The target was a bacterial DUF3224 domain-containing protein.

Target sequence: MKTRITVPFEITGWDQVPYAEQDEGPQLARAAVKKTFAGELSGTSTAELLLCSADDAHAGYIAQERVTGRLADREGTFVMQHGGIVDGEEQRPFGRIVPGSATGALAGLRGNVVFMHDAQGARLQLDYEFV

Starting nanobody (VHH), numbered sequentially: QVQLVETGGGLVQPGGSLRLSCTASGFPIWLFRMNWVRQAPGKGLEWLSSIQGLRPKILYADSVKGRFTISRDNAKNTLYLQMNSLQPDDTAVYFCAKTKKKSERGTIDYWGQGTQVTVSS

Here is the predicted structure of the unmutated complex.
């Protein structure tokens, strides 16, 4: 049974460091990011991000994020891989729970994730199931 | 959808300080160059400061250098402008802004509704 939820989150840590600096070309950085989720998914996460800014209209990131928390009355951990590409005014977020990454009572968790920031704040849309 | 919302304006005496905030939605500010601009009554837009997304590169217009400080909080997706030693000439509506590539001539393509700063005895 697939379930869609939208979960508010707060970023509680952000440690960003430029890398591979060059005179020309895109700016590159990595970041360690911490979050707290409060809602139908509750808990905390740590993420490693790779960031690319080509210019004022073109940028992207990828992230690997481990959540420790509770979902559907099940406690455990799981890993998401997600990111987003900005191409002018087009934004294409993407993300998925890494199959087989869930532990504890979350074992069997699968799904898709979309991270968004809108007028209601920072939120995670999660489409999930247990197999 | 890009949205920028400025807050923190108000009435202040000459020599005073204010801190403006700009909360962004629809895009992550930490990937892009962000700007503060202002518009005094009857005048055009004046660029004040910018901060790069991925590198700690900050620029200021000569008119505000040493008095204003741009910063951001990536966790809150929020841009700040600390304004010190305010003078009557600083009276304006202040906007935070995002630049598109196609508007490289210094034209700002996205901005908020602005916040009024009035410096008066």

All structures and binding effects described here, however plausible, were computed rather than measured.

## Design 1

In CDR1 of the starting binder, tryptophan 30 was mutated to phenylalanine and phenylalanine 32 to alanine. Trp30 had rested against target Trp14, Leu51 and Tyr61, and Phe32 against target Asp56, Ala57, Ala59 and Val86. In predicted binding, these mutations made the design inferior to its parent, which was retained. No reliable pose emerged, so the loss of aromatic surface could only be inferred as the cause.

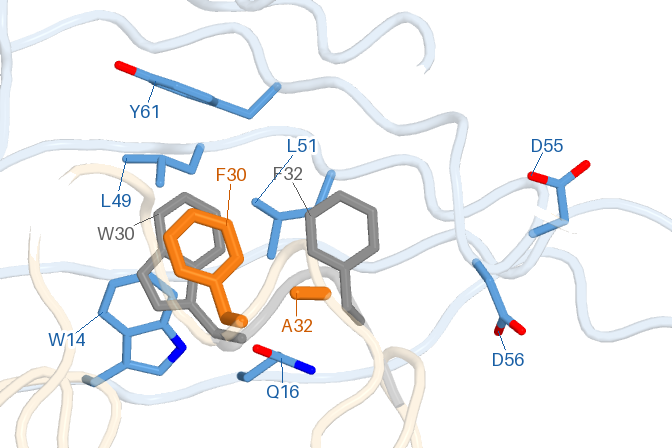
Tryptophan 30 to phenylalanine and phenylalanine 32 to alanine (old side chains gray, new orange), with target residues including Trp14, Leu51, Asp56 and Tyr61 in blue. In every panel, a dashed line is a polar contact in that particular model; only those that persist from model to model count as bonds in the text.

## Design 2

Binder glycine 53 in CDR2, whose backbone hydrogen-bonded to target Gln16, was mutated to proline. The computed verdict on binding was strongly favorable, and this design became the parent. Pro53 kept the bond and added packing against target Gln27, to which the backbone of binder Leu54 now hydrogen-bonded. Binder Lys102 reached target Asp55, while binder Ser25 and Gly26 lost contacts with target Asp118 and His117, respectively. Proline restricts backbone rotation and probably held the loop in a shape suited to Gln27.

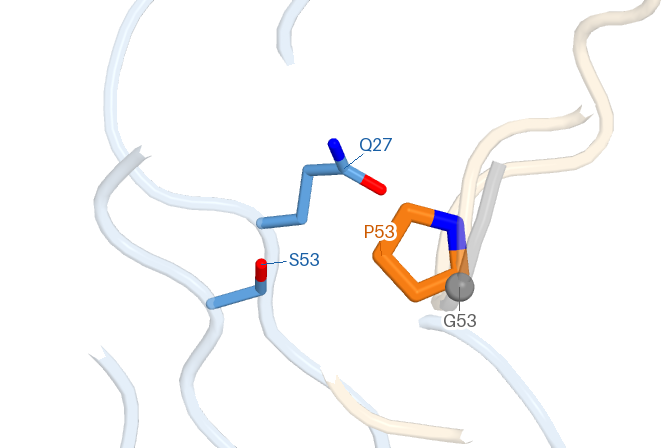
Glycine 53 to proline, with target Gln27 and Ser53.

## Design 3

Binder leucine 31 (CDR1) was mutated to phenylalanine and lysine 100 (CDR3) to asparagine. Leu31 had contacted target Leu51, Ala59 and Gly60, with a backbone hydrogen bond to Ser53; Lys100 had formed a salt bridge with target Glu89. The variant showed reduced predicted binding and was set aside. Phe31 kept the backbone bond but lay against target Ala59 and Val86, and Asn100 only grazed target Asp56. Among other shifts, binder Pro53 lost its bond to target Gln16. A poorly fitting ring, the missing salt bridge or both may have been responsible.

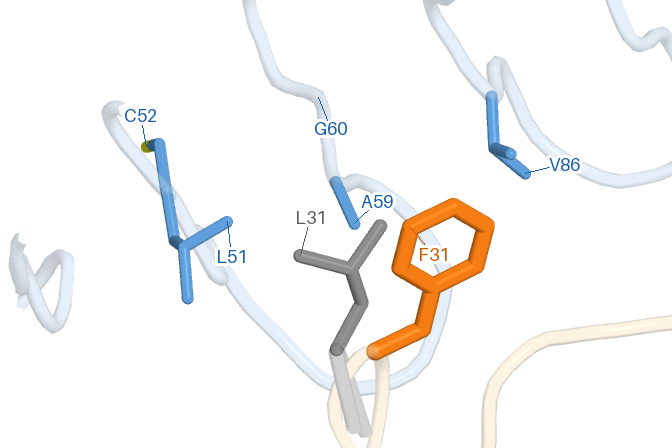
Leucine 31 to phenylalanine, with target Leu51, Ala59, Gly60 and Val86.

## Design 4

Binder phenylalanine 27 (CDR1) was mutated to tyrosine and glutamine 52 (CDR2) to aspartate. The former had lightly touched target Gln91 and His117, and the latter had hydrogen-bonded to target Gln27. With both mutations included, the binder was expected to outbind the parent, and they were carried forward alongside Pro53. Asp52 both hydrogen-bonded to and packed against target Gln27, whereas binder Tyr27 remained marginal. Binder Phe32 gained contact with target His58, and binder Ile108 with target Glu89, although the salt bridges from binder Arg33 and Lys100 disappeared. A closer fit by the shorter aspartate was a plausible explanation, but the two mutations were not tested separately.

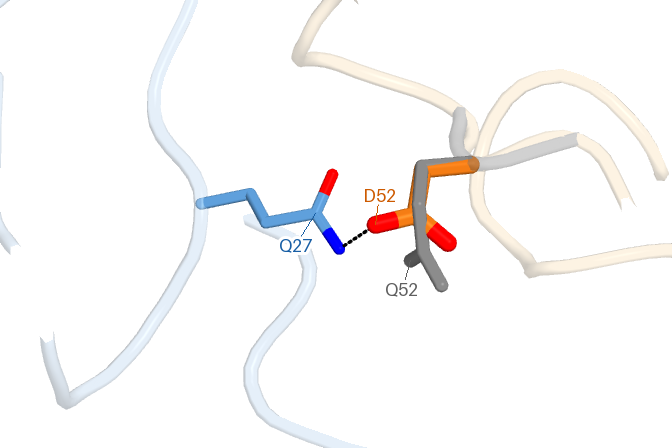
Glutamine 52 to aspartate, with target Gln27.

## Design 5

Binder leucine 31, seated against target Leu51, Ala59 and Gly60, was mutated to tyrosine. Computationally, this design bound less favorably than the parent and was dropped. Like the earlier phenylalanine, Tyr31 exchanged target Leu51 and Gly60 for Val86, and binder Pro53 again lost its bond to target Gln16. New hydrogen bonds elsewhere did not compensate. The repeated pattern suggested that this site accommodated branched leucine better than a large, flat ring.

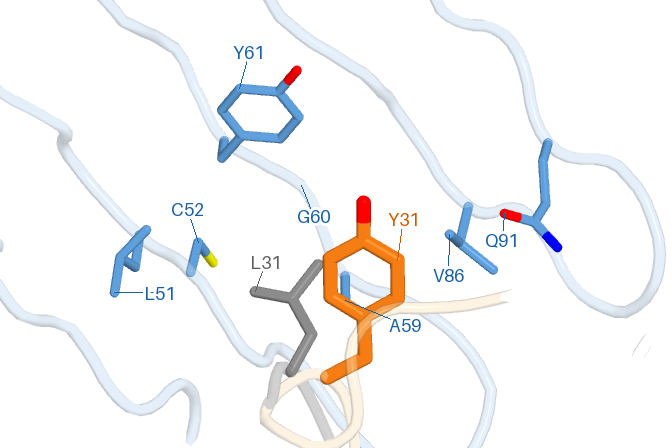
Leucine 31 to tyrosine, with target Leu51, Ala59, Gly60 and Val86.

## Design 6

Binder lysine 102 in CDR3, which had no persistent target contact in this parent, was mutated to arginine. The mutation left the predicted hold on the target about as it was and was not adopted. Arg102 also found no stable partner, consistent with a charge-preserving change outside the interface.

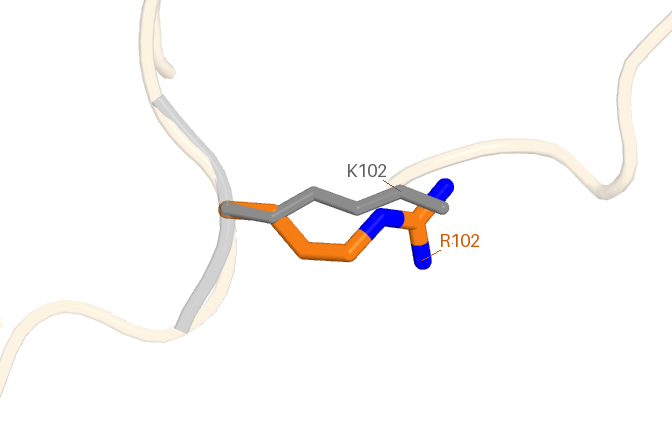
Lysine 102 to arginine, with no target residue near enough to be drawn.

## Design 7

Binder tyrosine 27 was reverted to phenylalanine, and tryptophan 30 was mutated to phenylalanine. Tyr27 had only brushed target Asp56 and Gln91, while Trp30 had spanned target Trp14, Leu51 and Tyr61. For binding the target, the pair was predicted to be inferior to the parent and was discarded. Phe27 stayed peripheral, and Phe30 no longer reached Tyr61. Binder Phe32 also lost target His58, and framework Asn74 lost a hydrogen bond to target Gln16. The smaller ring at position 30 was a likely contributor, though an effect of the reversion could not be excluded.

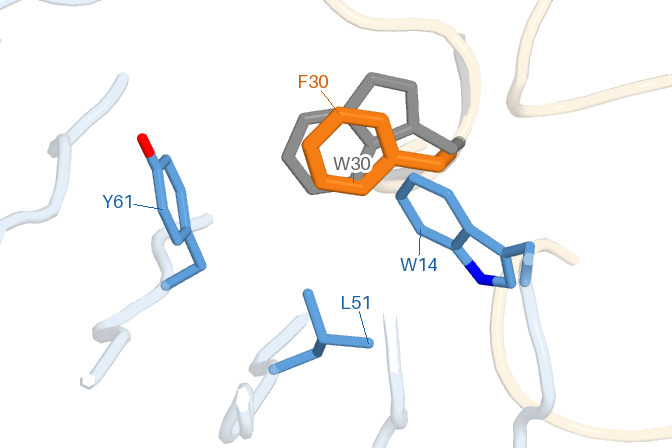
Tryptophan 30 to phenylalanine, with target Trp14, Leu51 and Tyr61.

## Design 8

Binder tryptophan 30 was mutated to phenylalanine and phenylalanine 32 to glycine. Trp30 had covered target Trp14, Leu51 and Tyr61, and Phe32 had covered target Asp56 through Ala59 and Val86. The predicted effect on binding was strongly unfavorable, and the parent stood. Phe30 again missed Tyr61, Gly32 made no lasting contact, and binder Leu31 parted from target Leu51. The salt bridge between binder Arg33 and target Asp56 returned, but presumably could not offset the loss of so much CDR1 packing.

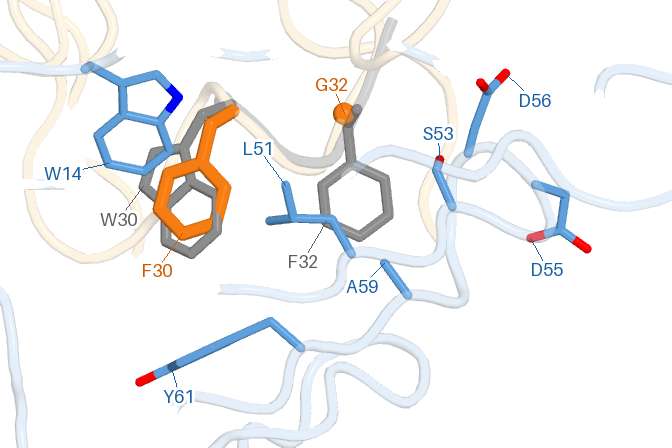
Phenylalanine 32 to glycine and tryptophan 30 to phenylalanine, with target Trp14, Leu51, Asp56, Ala59 and Tyr61.

## Design 9

Binder arginine 55 in CDR2, which lay against target Gln27 and hydrogen-bonded to it through the backbone, was mutated to glutamate. With this mutation, the binder was expected to underperform the parent, so arginine was kept. Glu55 preserved both interactions and additionally met target Glu21. The charge reversal probably introduced repulsion from that residue and nearby target Asp23.

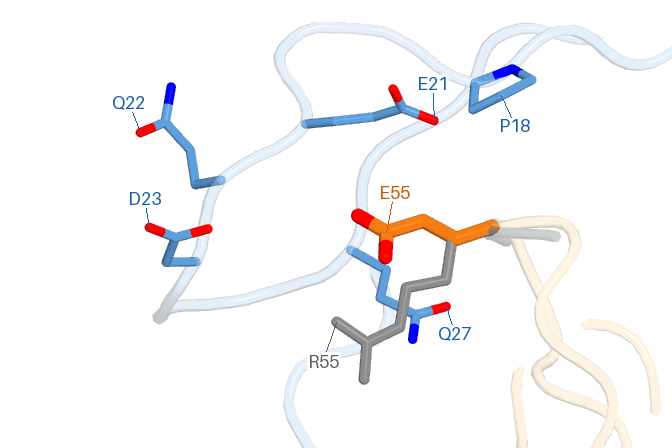
Arginine 55 to glutamate, with target Glu21, Asp23 and Gln27.

## Design 10

Binder arginine 33 (CDR1) was mutated to tyrosine and tyrosine 110 (CDR3) to alanine. Both had made only glancing contacts, Arg33 with target Gln27 and Asp56, and Tyr110 with target Glu89. In the computation, the design bound far less favorably than the parent and was rejected. Tyr33 hydrogen-bonded to Gln27, while Ala110 had no regular contact. Binder Lys98 lost its hydrogen bond to the target Asp56 backbone, binder Ile108 left Glu89, and binder Asp109 came close to that like charge. The mutations may therefore have acted indirectly, by disturbing CDR3.

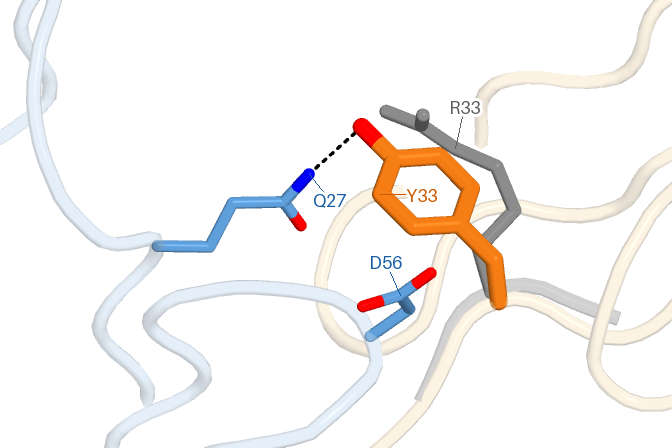
Arginine 33 to tyrosine, with target Gln27 and Asp56.

## Design 11

Binder tryptophan 30 was mutated to tyrosine and leucine 54 (CDR2) to serine. Trp30 had touched target Trp14, Leu51 and Tyr61, and Leu54 had bridged two target strands, at Gln27 through Ala29 and Leu51 through Ser53. The mutations left the modelled hold looser than the parent's and were not retained. Tyr30 fell short of Tyr61, and Ser54 kept only the packing and backbone bond with Gln27. Both smaller, more polar side chains probably buried less hydrophobic surface.

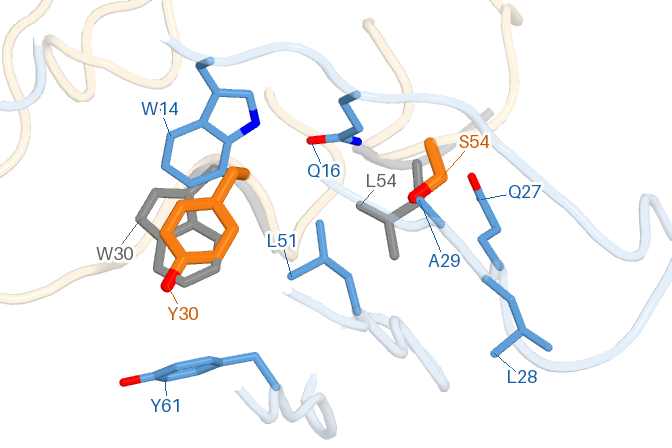
Leucine 54 to serine and tryptophan 30 to tyrosine, with target Trp14, Gln27, Ala29, Leu51 and Tyr61.

## Design 12

Binder aspartate 52 was mutated to asparagine and leucine 54 to aspartate. Both had hydrogen-bonded to target Gln27, and Leu54 had also lain across the strands bearing target Ala29 and Leu51. In predicted binding, the design was far inferior to the parent, which was kept. Asn52 disengaged, Asp54 touched only Gln27, and binder Pro53 and Arg55 each lost an interaction with that residue. Placing a charge on a largely nonpolar patch was probably costly, although the contribution of Asn52 remained unresolved.

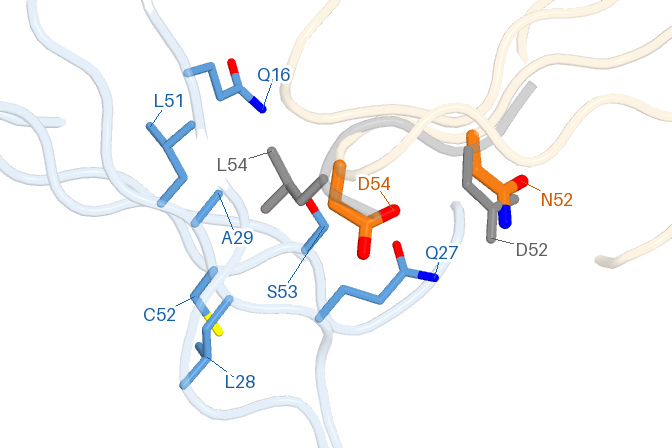
Leucine 54 to aspartate and aspartate 52 to asparagine, with target Gln27, Leu28, Ala29 and Leu51.

## Design 13

Binder threonine 99 in CDR3, which lacked any consistent target contact, was mutated to serine. The computed verdict on binding was essentially neutral, and threonine stayed. Ser99 likewise remained clear of the target, so the lost methyl group probably mattered little. A new hydrogen bond from binder Arg55 to the target Asp23 backbone brought no evident benefit.

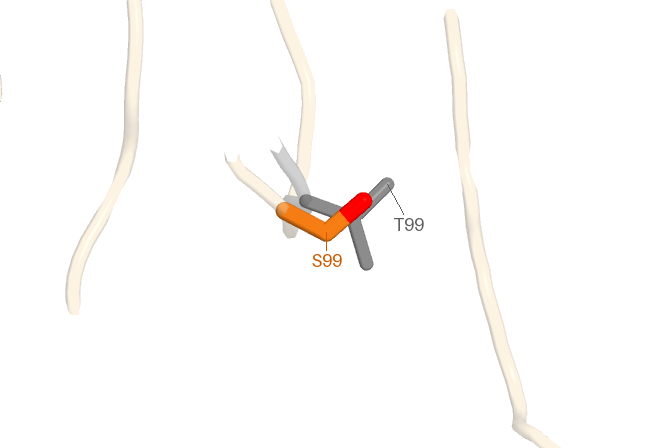
Threonine 99 to serine, with no target residue near enough to be drawn.

## Design 14

Binder aspartate 52, which packed against and hydrogen-bonded to target Gln27, was mutated to glycine. The variant showed greatly reduced predicted binding and was discarded. Gly52 made no sustained contact and the binder shifted on the target: its Leu31, Phe32 and Pro53 lost interactions with target Leu51, His58 and Gln16, respectively. This single mutation suggested that the side chain at position 52 helped to position both CDR1 and CDR2.

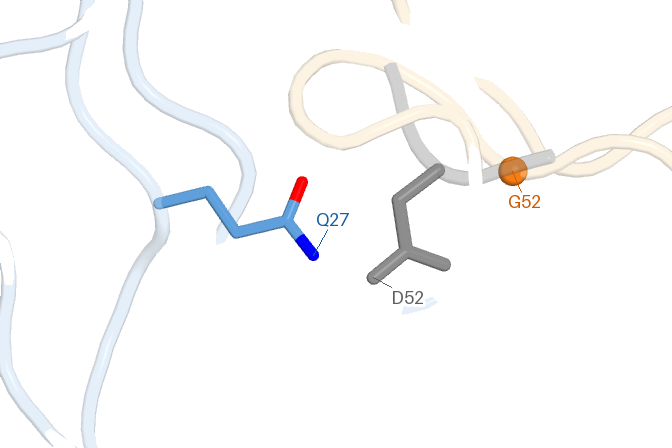
Aspartate 52 to glycine, with target Gln27.

## Design 15

Binder isoleucine 108 in CDR3, which leaned on target loop residues Gly88 and Glu89, was mutated to threonine. With this mutation, the binder was expected to track the parent closely, and the parent was retained. Thr108 lost Gly88 but stayed against Glu89 and hydrogen-bonded to it, plausibly an even trade of packing for a polar interaction.

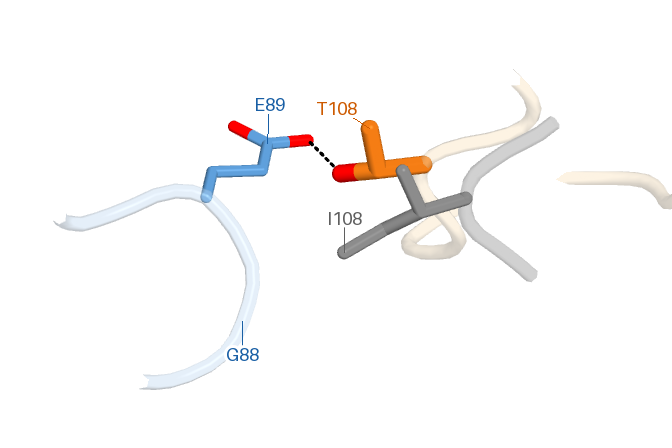
Isoleucine 108 to threonine, with target Gly88 and Glu89.

## Final design and target preferences

Design 4 was the best overall, combining phenylalanine 27 to tyrosine, glutamine 52 to aspartate and glycine 53 to proline. It was predicted to bind far better than the starting nanobody, with a confidently modelled interface.

Final sequence: QVQLVETGGGLVQPGGSLRLSCTASGYPIWLFRMNWVRQAPGKGLEWLSSIDPLRPKILYADSVKGRFTISRDNAKNTLYLQMNSLQPDDTAVYFCAKTKKKSERGTIDYWGQGTQVTVSS

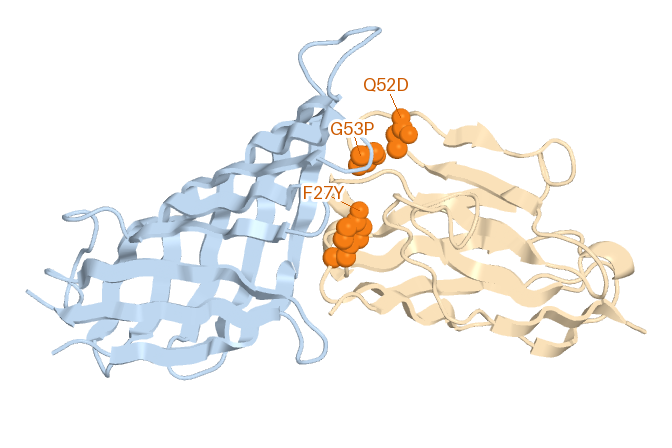
The final complex, with the target pale blue, the binder pale orange and its mutated Tyr27, Asp52 and Pro53 side chains as orange spheres.

The predictions favored an interface carried by CDR1 and CDR2. In CDR1, they favored a large tryptophan at position 30 reaching target Tyr61, leucine at 31 against target Leu51 and Gly60, and phenylalanine at 32 over target Asp56 through Ala59. In CDR2, they favored a hydrogen-bonding aspartate at 52 and a rigid proline at 53 beside target Gln27, a hydrophobic leucine at 54 across the two strands, and arginine over glutamate at 55. The evidence for positions 30, 32 and 54 came only from paired mutations. CDR3 lent support through Lys98 and Ile108, and tolerated the changes tried at 99, 102 and 108.

The predictions argued against smaller side chains at binder positions 30 and 32, aromatic rings at 31, glycine at 52 or 53, polar residues at 54 and negative charge at 55. They also disfavored replacing binder Arg33 and Tyr110 together, despite how little those residues touched the target.